# Tuning a nanobody against a PqqD family protein

The target is a bacterial protein of the PqqD family, or possibly one domain of it. The site spanned a set of β-strands, their connecting loops and the neighboring helices. The binder was a 126-residue nanobody.

Target sequence: MEFKKNVQVRKEKFGTVIFETLKEKVFVTNETGAEIIERLKEKKTPDVIVNELASLYGASKEAIANDVNCFIENMIDQEVLAR

Starting nanobody: QVQLQESGGGLVQAGGSLRLSCAASERTISDIDMGWFRQGPGKEREFAAAINRRNGKTYYADSVKGRFTISRDNDKNTVYLQMNSLKPDDTAVYYCAADDKDRRKSNGGVIVLNYWGQGTQVTVSS

A model of the two together, with the target as the first chain:
């Protein structure tokens, strides 16, 4: 799973801002989105991301998995990520 | 498709205040996410502020938090950026942006912005 070309990521205290410069789209995410983005940049799989974030937040893996999978699906739909 | 028209830019001394306006047409602002971006001389466009259409939650870049406030006036279909305690580094063209697309899927708290106004110049002198 790869970030598409012309994607720039800027970290903020609230989360992350993602600039997609080919189609001039911007995405503003919260801190959970920022943590997902960081791990995707490290080439971690969704399963690894879910495990790490569930531990980080002290939350159930099922709840985290829903958030992670929805986020990734949205980023694929928005052409920020490629399968 | 939403149309955006910025206004309210100008020349102001450091420490001063300005309020930028972004008048929207073709869409109701309560139905769309909106935000403000800026591009300083020789710099990349950067995020300033955004507001989520569903819950009204606001987001601010670290560089402007506490000084800038994004707000909406639904009667005028206009989004504002109140800028206080302005610094020379705030000098930029300020752009309003919006998401015009109907998205039934969960955004996961993500604001998407892909329609842009023409920009309004703000110049802060020392």
């Amino acid at each position: 799973m790869e970030f598409k070309k012309n994607v720039q990521v800027r970290k903020e205290k609230f989360g992350t801002v993602i600039f997609e410069t080919l189609k001039e789209k911007v995405f503003v995410t919260n801190e959970t989105g920022a943590e997902i983005i960081e791990r995707l940049k490290e080439k971690k799989t969704p399963d690894v991301i879910v495990n790490e974030l569930a531990s980080l937040y002290g939350a159930s893996k099922e709840a985290i998995a829903n958030d992670v999978n929805c986020f990734i699906e949205n980023m694929i739909d928005q052409e920020v990520l490629a399968r | 498709q939403v149309q955006l028209q910025e206004s309210g830019g100008g020349l102001v001394q450091a420490g001063g205040s300005l309020r930028l306006s972004c008048a929207a047409s073709e869409r109701t602002i309560s139905d769309i996410d909106m935000g403000w971006f800026r591009q300083g001389p020789g710099k990349e466009r950067e995020f300033a502020a955004a507001i989520n259409r569903r819950n009204g939650k606001t987001y601010y870049a670290d560089s402007v938090k506490g000084r800038f406030t994004i707000s909406r006036d639904n009667d005028k279909n206009t989004v504002y950026l109140q800028m206080n305690s302005l610094k020379p580094d705030d000098t930029a063209v300020y752009y309003c942006a919006a998401d015009d697309k109907d998205r039934r899927k969960s955004n996961g708290g993500v604001i998407v912005l892909n329609y842009w106004g023409q920009g309004t110049q703000v110049t802060v002198s020392s």

All structures and outcomes here were computed, and none was confirmed by experiment. Residues are numbered sequentially along each chain, not by an antibody scheme. Every mutation was in the nanobody, and each variant was built on the best design so far and compared with it.

At the start, the nanobody's CDR3 lay along a target strand, with backbone hydrogen bonds from its I111 and L113 to target V28 and V26. Framework residues F37, F47 and W116, along with Y59 of CDR2, covered hydrophobic target residues nearby.

## The CDR3 strand and its surroundings

The first variant was I111S. Besides its backbone bond, the isoleucine had rested its side chain against target V28. The variant ranked far lower. Serine kept the bond but lost the side-chain contact, and nanobody F47 and Y59 also left V28. A small polar residue probably could not hold this hydrophobic cluster together.

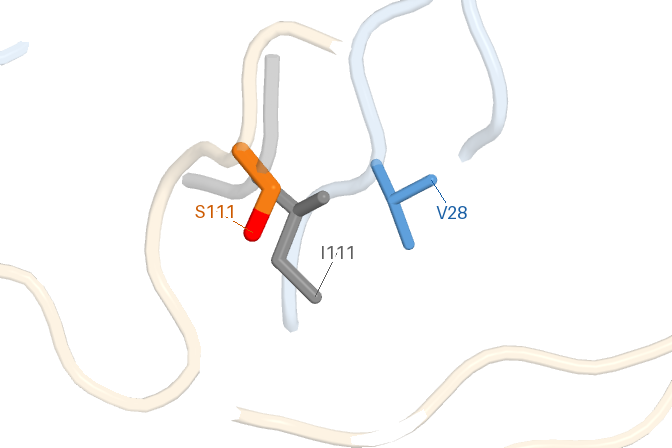
I111S beside target V28, with the old side chain in gray, the new one in orange and target residues in blue. Only one of the repeated predictions is pictured each time, with dashes for its possible hydrogen bonds; the text goes by what most predictions agree on, which may be fewer bonds.

Next came G109V with V112Y. The glycine had only grazed target V28, while the valine lay against target F27. The calculation disfavored the pair. V109 reached target F71, and Y112 kept F27, added Q78 and hydrogen-bonded to N74. These added contacts do not explain the drop, and neither mutation was tested alone.

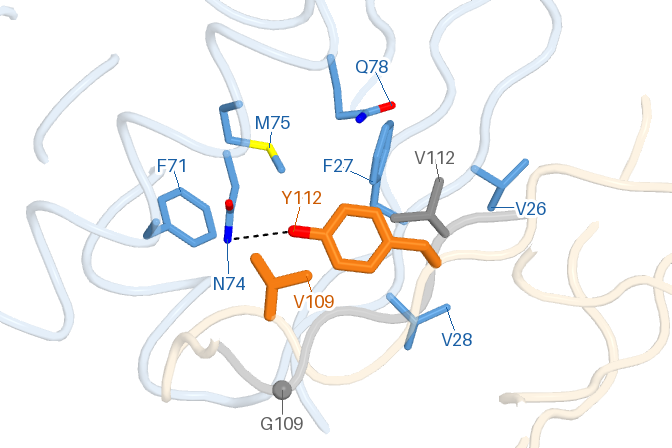
G109V and V112Y near target F27, F71, N74 and Q78.

I111V shortened the side chain that touched target V28 by one carbon. It was predicted to diminish binding. The backbone bond survived, but the valine no longer rested against V28, suggesting that it fell short in this arrangement.

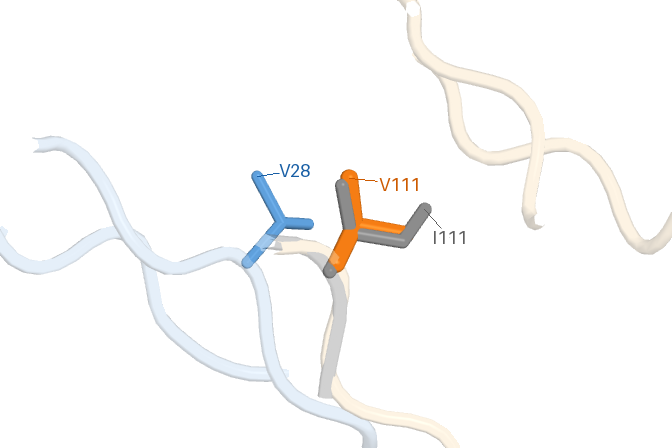
I111V beside target V28.

Y59L and G109Y replaced a tyrosine that covered target F14 and V28 and the glycine that skimmed V28. This variant ranked lower. L59 touched target F14 and N30, while Y109 spread over N30, T32, I36, D67 and F71, hydrogen-bonding to D67 and the N30 backbone. Meanwhile, nanobody F37 and F47 lost target F19 and V17, so the ring's gains may have come at the framework's expense.

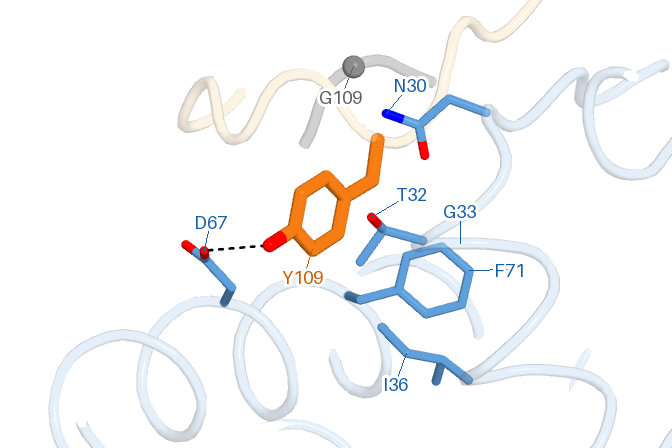
G109Y among target N30, T32, I36, D67 and F71.

R103S removed an arginine that just brushed target Q78. The ranking was essentially unchanged. Serine made no lasting contact, and the arginine had apparently contributed little. The starting nanobody remained the best design so far.

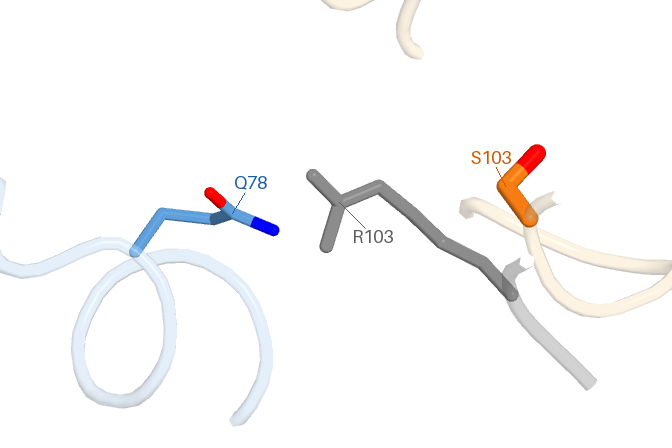
R103S near target Q78.

G108S and N114S changed a glycine at the edge of target N30 and an asparagine lying against target K25. The calculation favored the pair, which became the best design so far. S114 still touched K25 and S108 had no persistent partner, so the contacts offer no explanation for the gain.

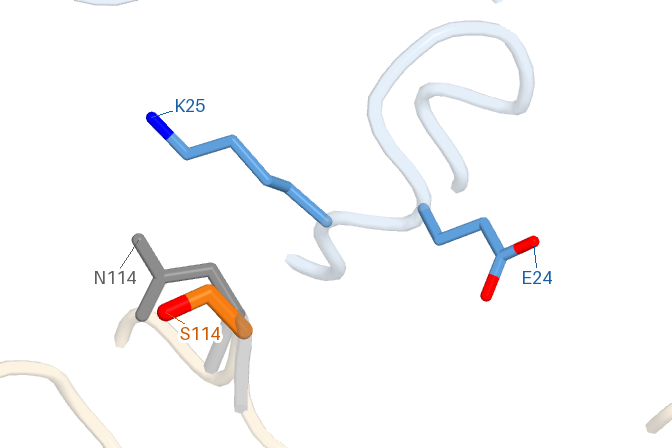
N114S beside target E24 and K25.

## The CDR3 loop and the target's helices

G109I put a branched hydrophobic side chain where glycine had scarcely met target V28. It was predicted to boost binding and was carried forward. I109 lay against target N30, D67 and F71 and formed a backbone hydrogen bond with N30, while nanobody K105 gained a bond to target N74. Covering the F71 ring probably helped, and replacing glycine may also have steadied the loop.

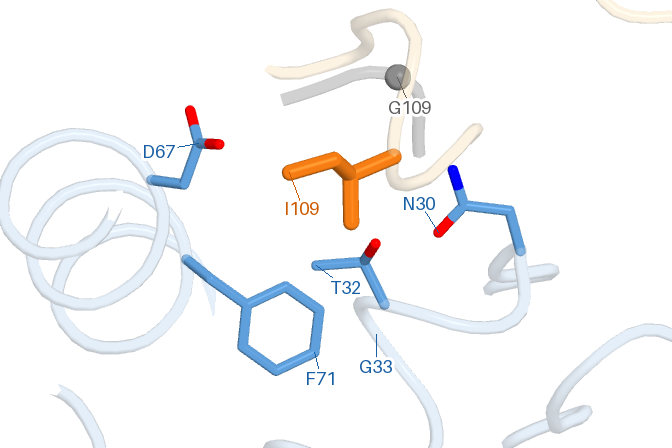
G109I among target N30, T32, D67 and F71.

I109L and V110W altered that isoleucine and its neighbor, a valine touching target F27, T29 and F71. The variant ranked much lower. L109 kept target D67, F71 and the N30 backbone bond, and W110 extended to N74 and M75, but the bond from nanobody K105 to N74 disappeared. Tryptophan may have crowded the loop, although leucine's different shape could also be responsible.

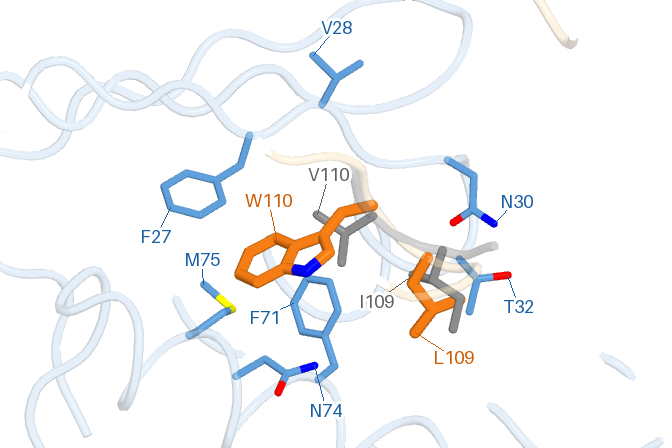
I109L and V110W near target F27, N30, T32, F71, N74 and M75.

The next variant combined R103K, K105R, N107S and I111R. Of the old residues, K105 had bonded to target N74 and I111 to target V28, while the other two had no regular partners. The set was disfavored. R105 lost N74, and R111 kept only its backbone bond as nanobody F47 and Y59 also left V28. This echoed I111S, suggesting that charge suited the cluster poorly, though the mutations were not separated.

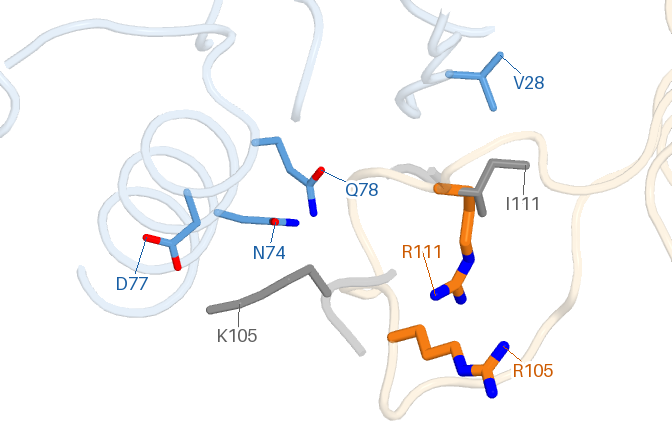
I111R and K105R with target V28, N74, D77 and Q78.

N107P, I109N, V112A and S114D followed. N107 had been free of the target, I109 had touched target N30, D67 and F71, V112 target F27, and S114 target K25. Predicted binding fell sharply. P107 reached target C70, F71 and N74, but N109 kept only F71 and the N30 backbone bond. A112 and D114 retained their partners. Putting a polar amide at 109 was one plausible cause.

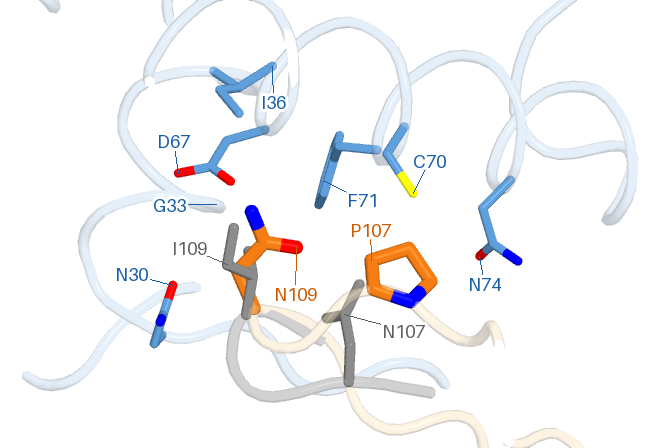
I109N and N107P near target N30, D67, C70, F71 and N74.

I111V was then tried on the current design, where isoleucine still leaned on target V28. The ranking stayed about level, and the mutation was not kept. This time valine preserved both the backbone bond and the side-chain contact, which may explain why it cost less than before. A mutation's effect can depend on its neighbors.

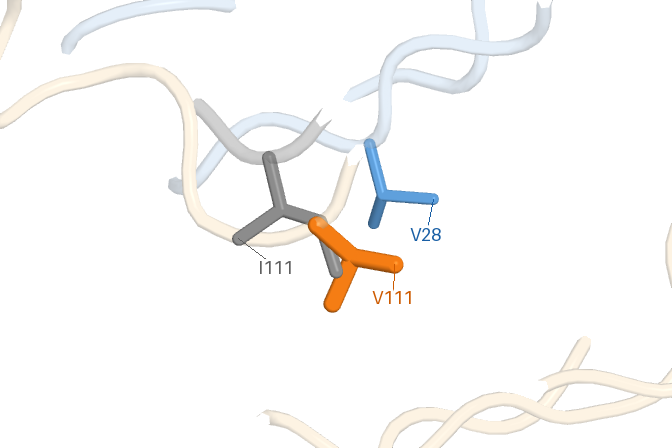
I111V next to target V28.

N107P alone replaced an asparagine that had no consistent target contact. It ranked lower. Proline touched target C70 and N74, but nanobody S108 lost its backbone bond to target N30, and nanobody E44 lost a salt bridge to target R10. In this setting, the rigid ring may have bent the loop unfavorably.

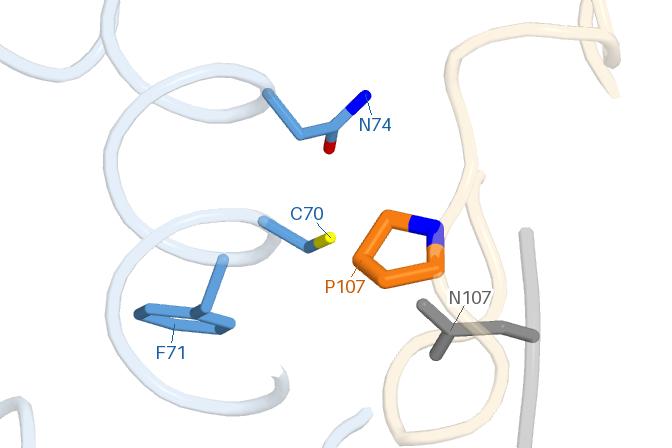
N107P beside target C70, F71 and N74.

## CDR3 and the framework face

D31E, R104K, N107P and I111V were introduced together. Among the replaced residues, only I111 had held a steady contact, with target V28. The calculation favored this variant, making it the best design so far.

The nanobody settled into a different position. Its R45 and E46 formed salt bridges with target E24 and R10, and its I109 now lay against target F27, F71, N74 and M75. V111 kept V28, K104 and P107 made only glancing contacts, and E31 stayed clear. Neither N107P nor I111V had helped alone, so the gain probably reflected the new arrangement, with no single mutation identifiable as its cause.

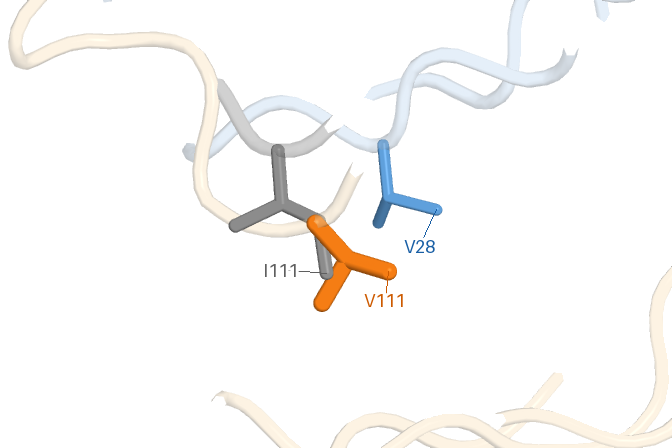
I111V against target V28.

P107S, I109N, V111I and S114D came next. The proline had skimmed target N30 and D67, I109 had covered the patch around target F71, and V111 and S114 had touched target V28 and K25. The variant ranked lower. S107 met target C70 and F71, while N109 turned to hydrogen-bond with N30, leaving F27, N74 and M75. I111 kept only its backbone bond, and the salt bridge from nanobody R45 broke. The new polar bonds apparently did not make up for these losses.

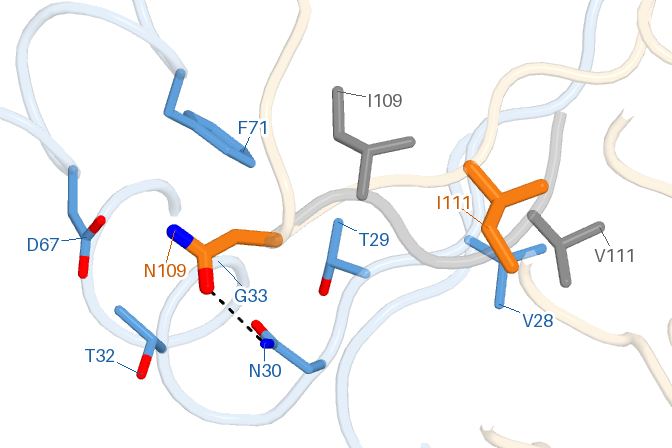
I109N and V111I near target V28, N30, T32 and F71.

Another variant joined D99E, I109N, V111I and S114N. D99 had no stable partner, and the others had touched the target's F71 patch, V28 and K25, respectively. Binding was predicted to diminish greatly. Positions 111 and 114 kept their partners, but N109 contacted only target N30, and the nanobody moved, losing the salt bridges from its R45 and E46. Leaving the patch may have unseated it.

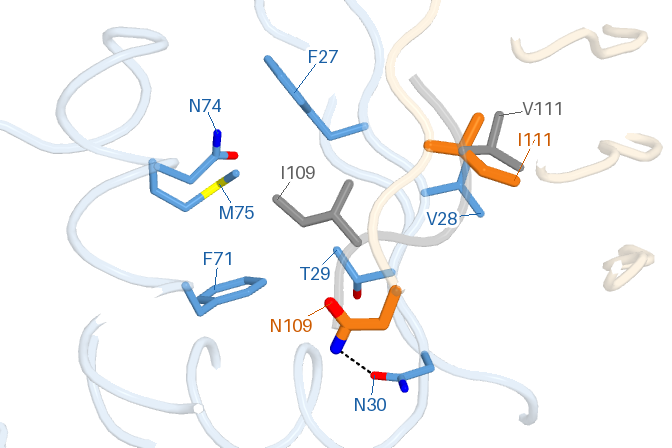
I109N and V111I with target F27, V28, N30, F71 and M75.

D100T, S106D, S108A and V111T changed an aspartate salt-bridged to target K25, a serine on target C70 and F71, a serine on target N30 and F71, and the valine on target V28. The calculation disfavored the combination. T100 lost the salt bridge, whereas the other three kept their contacts and D106 added a hydrogen bond to target N74. Nanobody I109 slipped off target F27 and N74. Either loss could have mattered.

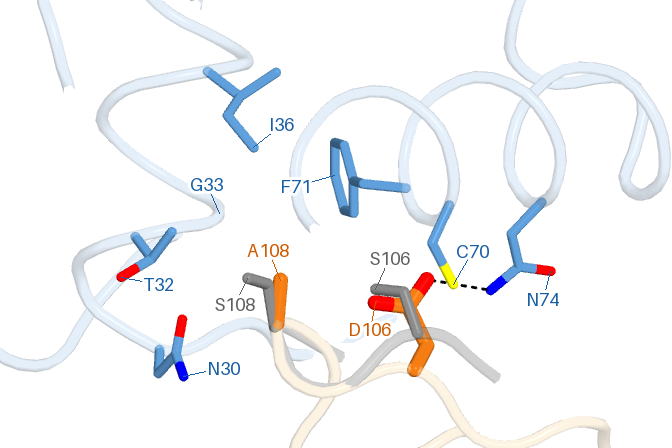
S108A and S106D near target N30, C70, F71 and N74.

## The patch around target F71

I109G removed the side chain that covered target F27, F71, N74 and M75. The variant ranked far lower. Glycine merely brushed target V28, T29 and N30, and nanobody R45 lost target E24. As a lone mutation, it gave direct evidence that the predicted interface depended on the isoleucine.

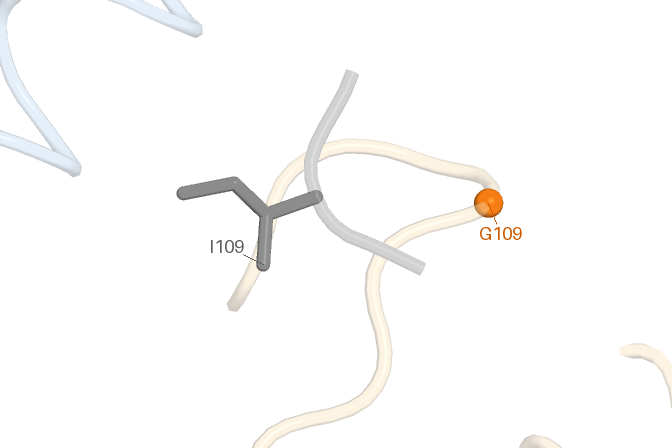
I109G, with the old binder laid onto the new pose and no target residue close enough to be drawn.

Y59L and I109N replaced the tyrosine on target F14 and the same isoleucine. The pair was strongly disfavored. L59 touched target F14, V28 and N30, and N109 bonded to N30 and touched T32 instead of the patch. The nanobody shifted, giving up the salt bridges from its R45 and E46. Asparagine again seemed a poor substitute, though Y59L may have contributed.

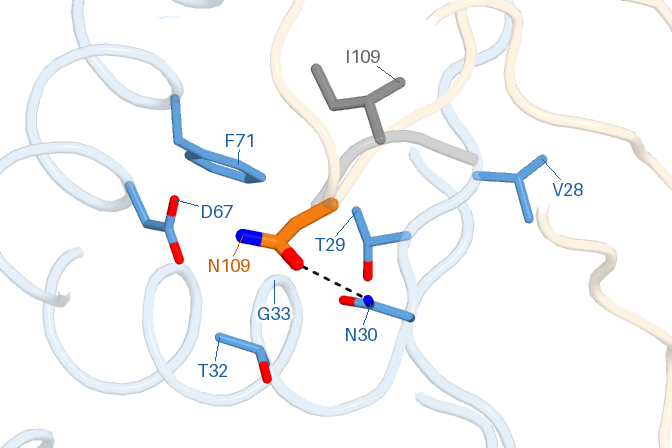
I109N near target V28, N30, T32 and F71.

I109H exchanged the isoleucine on target F27, F71, N74 and M75 for a polar ring. Predicted binding dropped steeply. Histidine retained only F71, and the salt bridge from nanobody R45 vanished. A flat, polar side chain probably could not fill the space as isoleucine had.

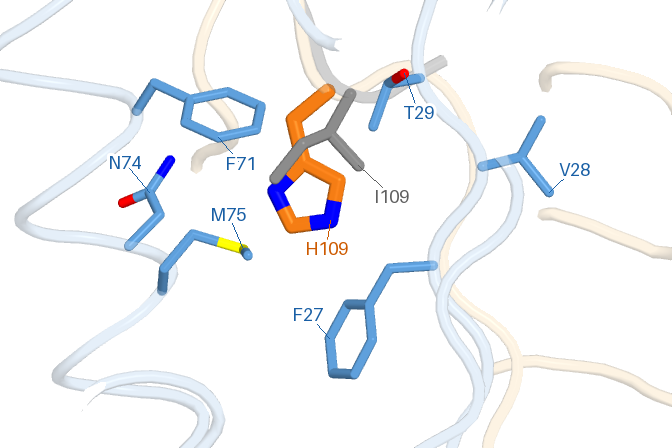
I109H among target F27, F71, N74 and M75.

## What this target asks of a binder

The best design overall carried D31E, R104K, N107P, G108S, G109I, I111V and N114S. It ranked far higher than the start, and its interface was predicted with confidence.

Final nanobody: QVQLQESGGGLVQAGGSLRLSCAASERTISEIDMGWFRQGPGKEREFAAAINRRNGKTYYADSVKGRFTISRDNDKNTVYLQMNSLKPDDTAVYYCAADDKDRKKSPSIVVVLSYWGQGTQVTVSS

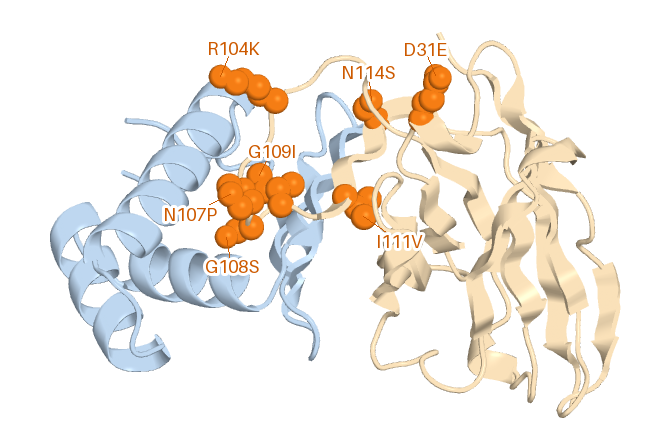
The final complex, with the target in pale blue, the nanobody in pale orange and the side chains that differ from the start as orange spheres.

The predictions favored isoleucine at nanobody position 109, against target F27, F71, N74 and M75. Glycine and histidine each ranked far lower there, and every variant containing N109 was disfavored. Position 111 suited a branched hydrophobic residue on target V28, either isoleucine or valine depending on the surrounding loop, whereas serine was costly. Valines remained at 110 and 112, where larger aromatic residues appeared only in lower-ranking pairs.

The favored design paired its CDR3 backbone with target V26, V28 and N30. Its aromatic F37, F47, Y59 and W116 covered target F14, V17, F19 and V26. Around that core, nanobody R45, E46 and D100 formed salt bridges with target E24, R10 and K25, although none was tested in isolation.

The calculations argued against trading hydrophobic contact in the core for polar groups, and against judging a mutation by added contacts alone, since several variants that gained contacts still ranked lower.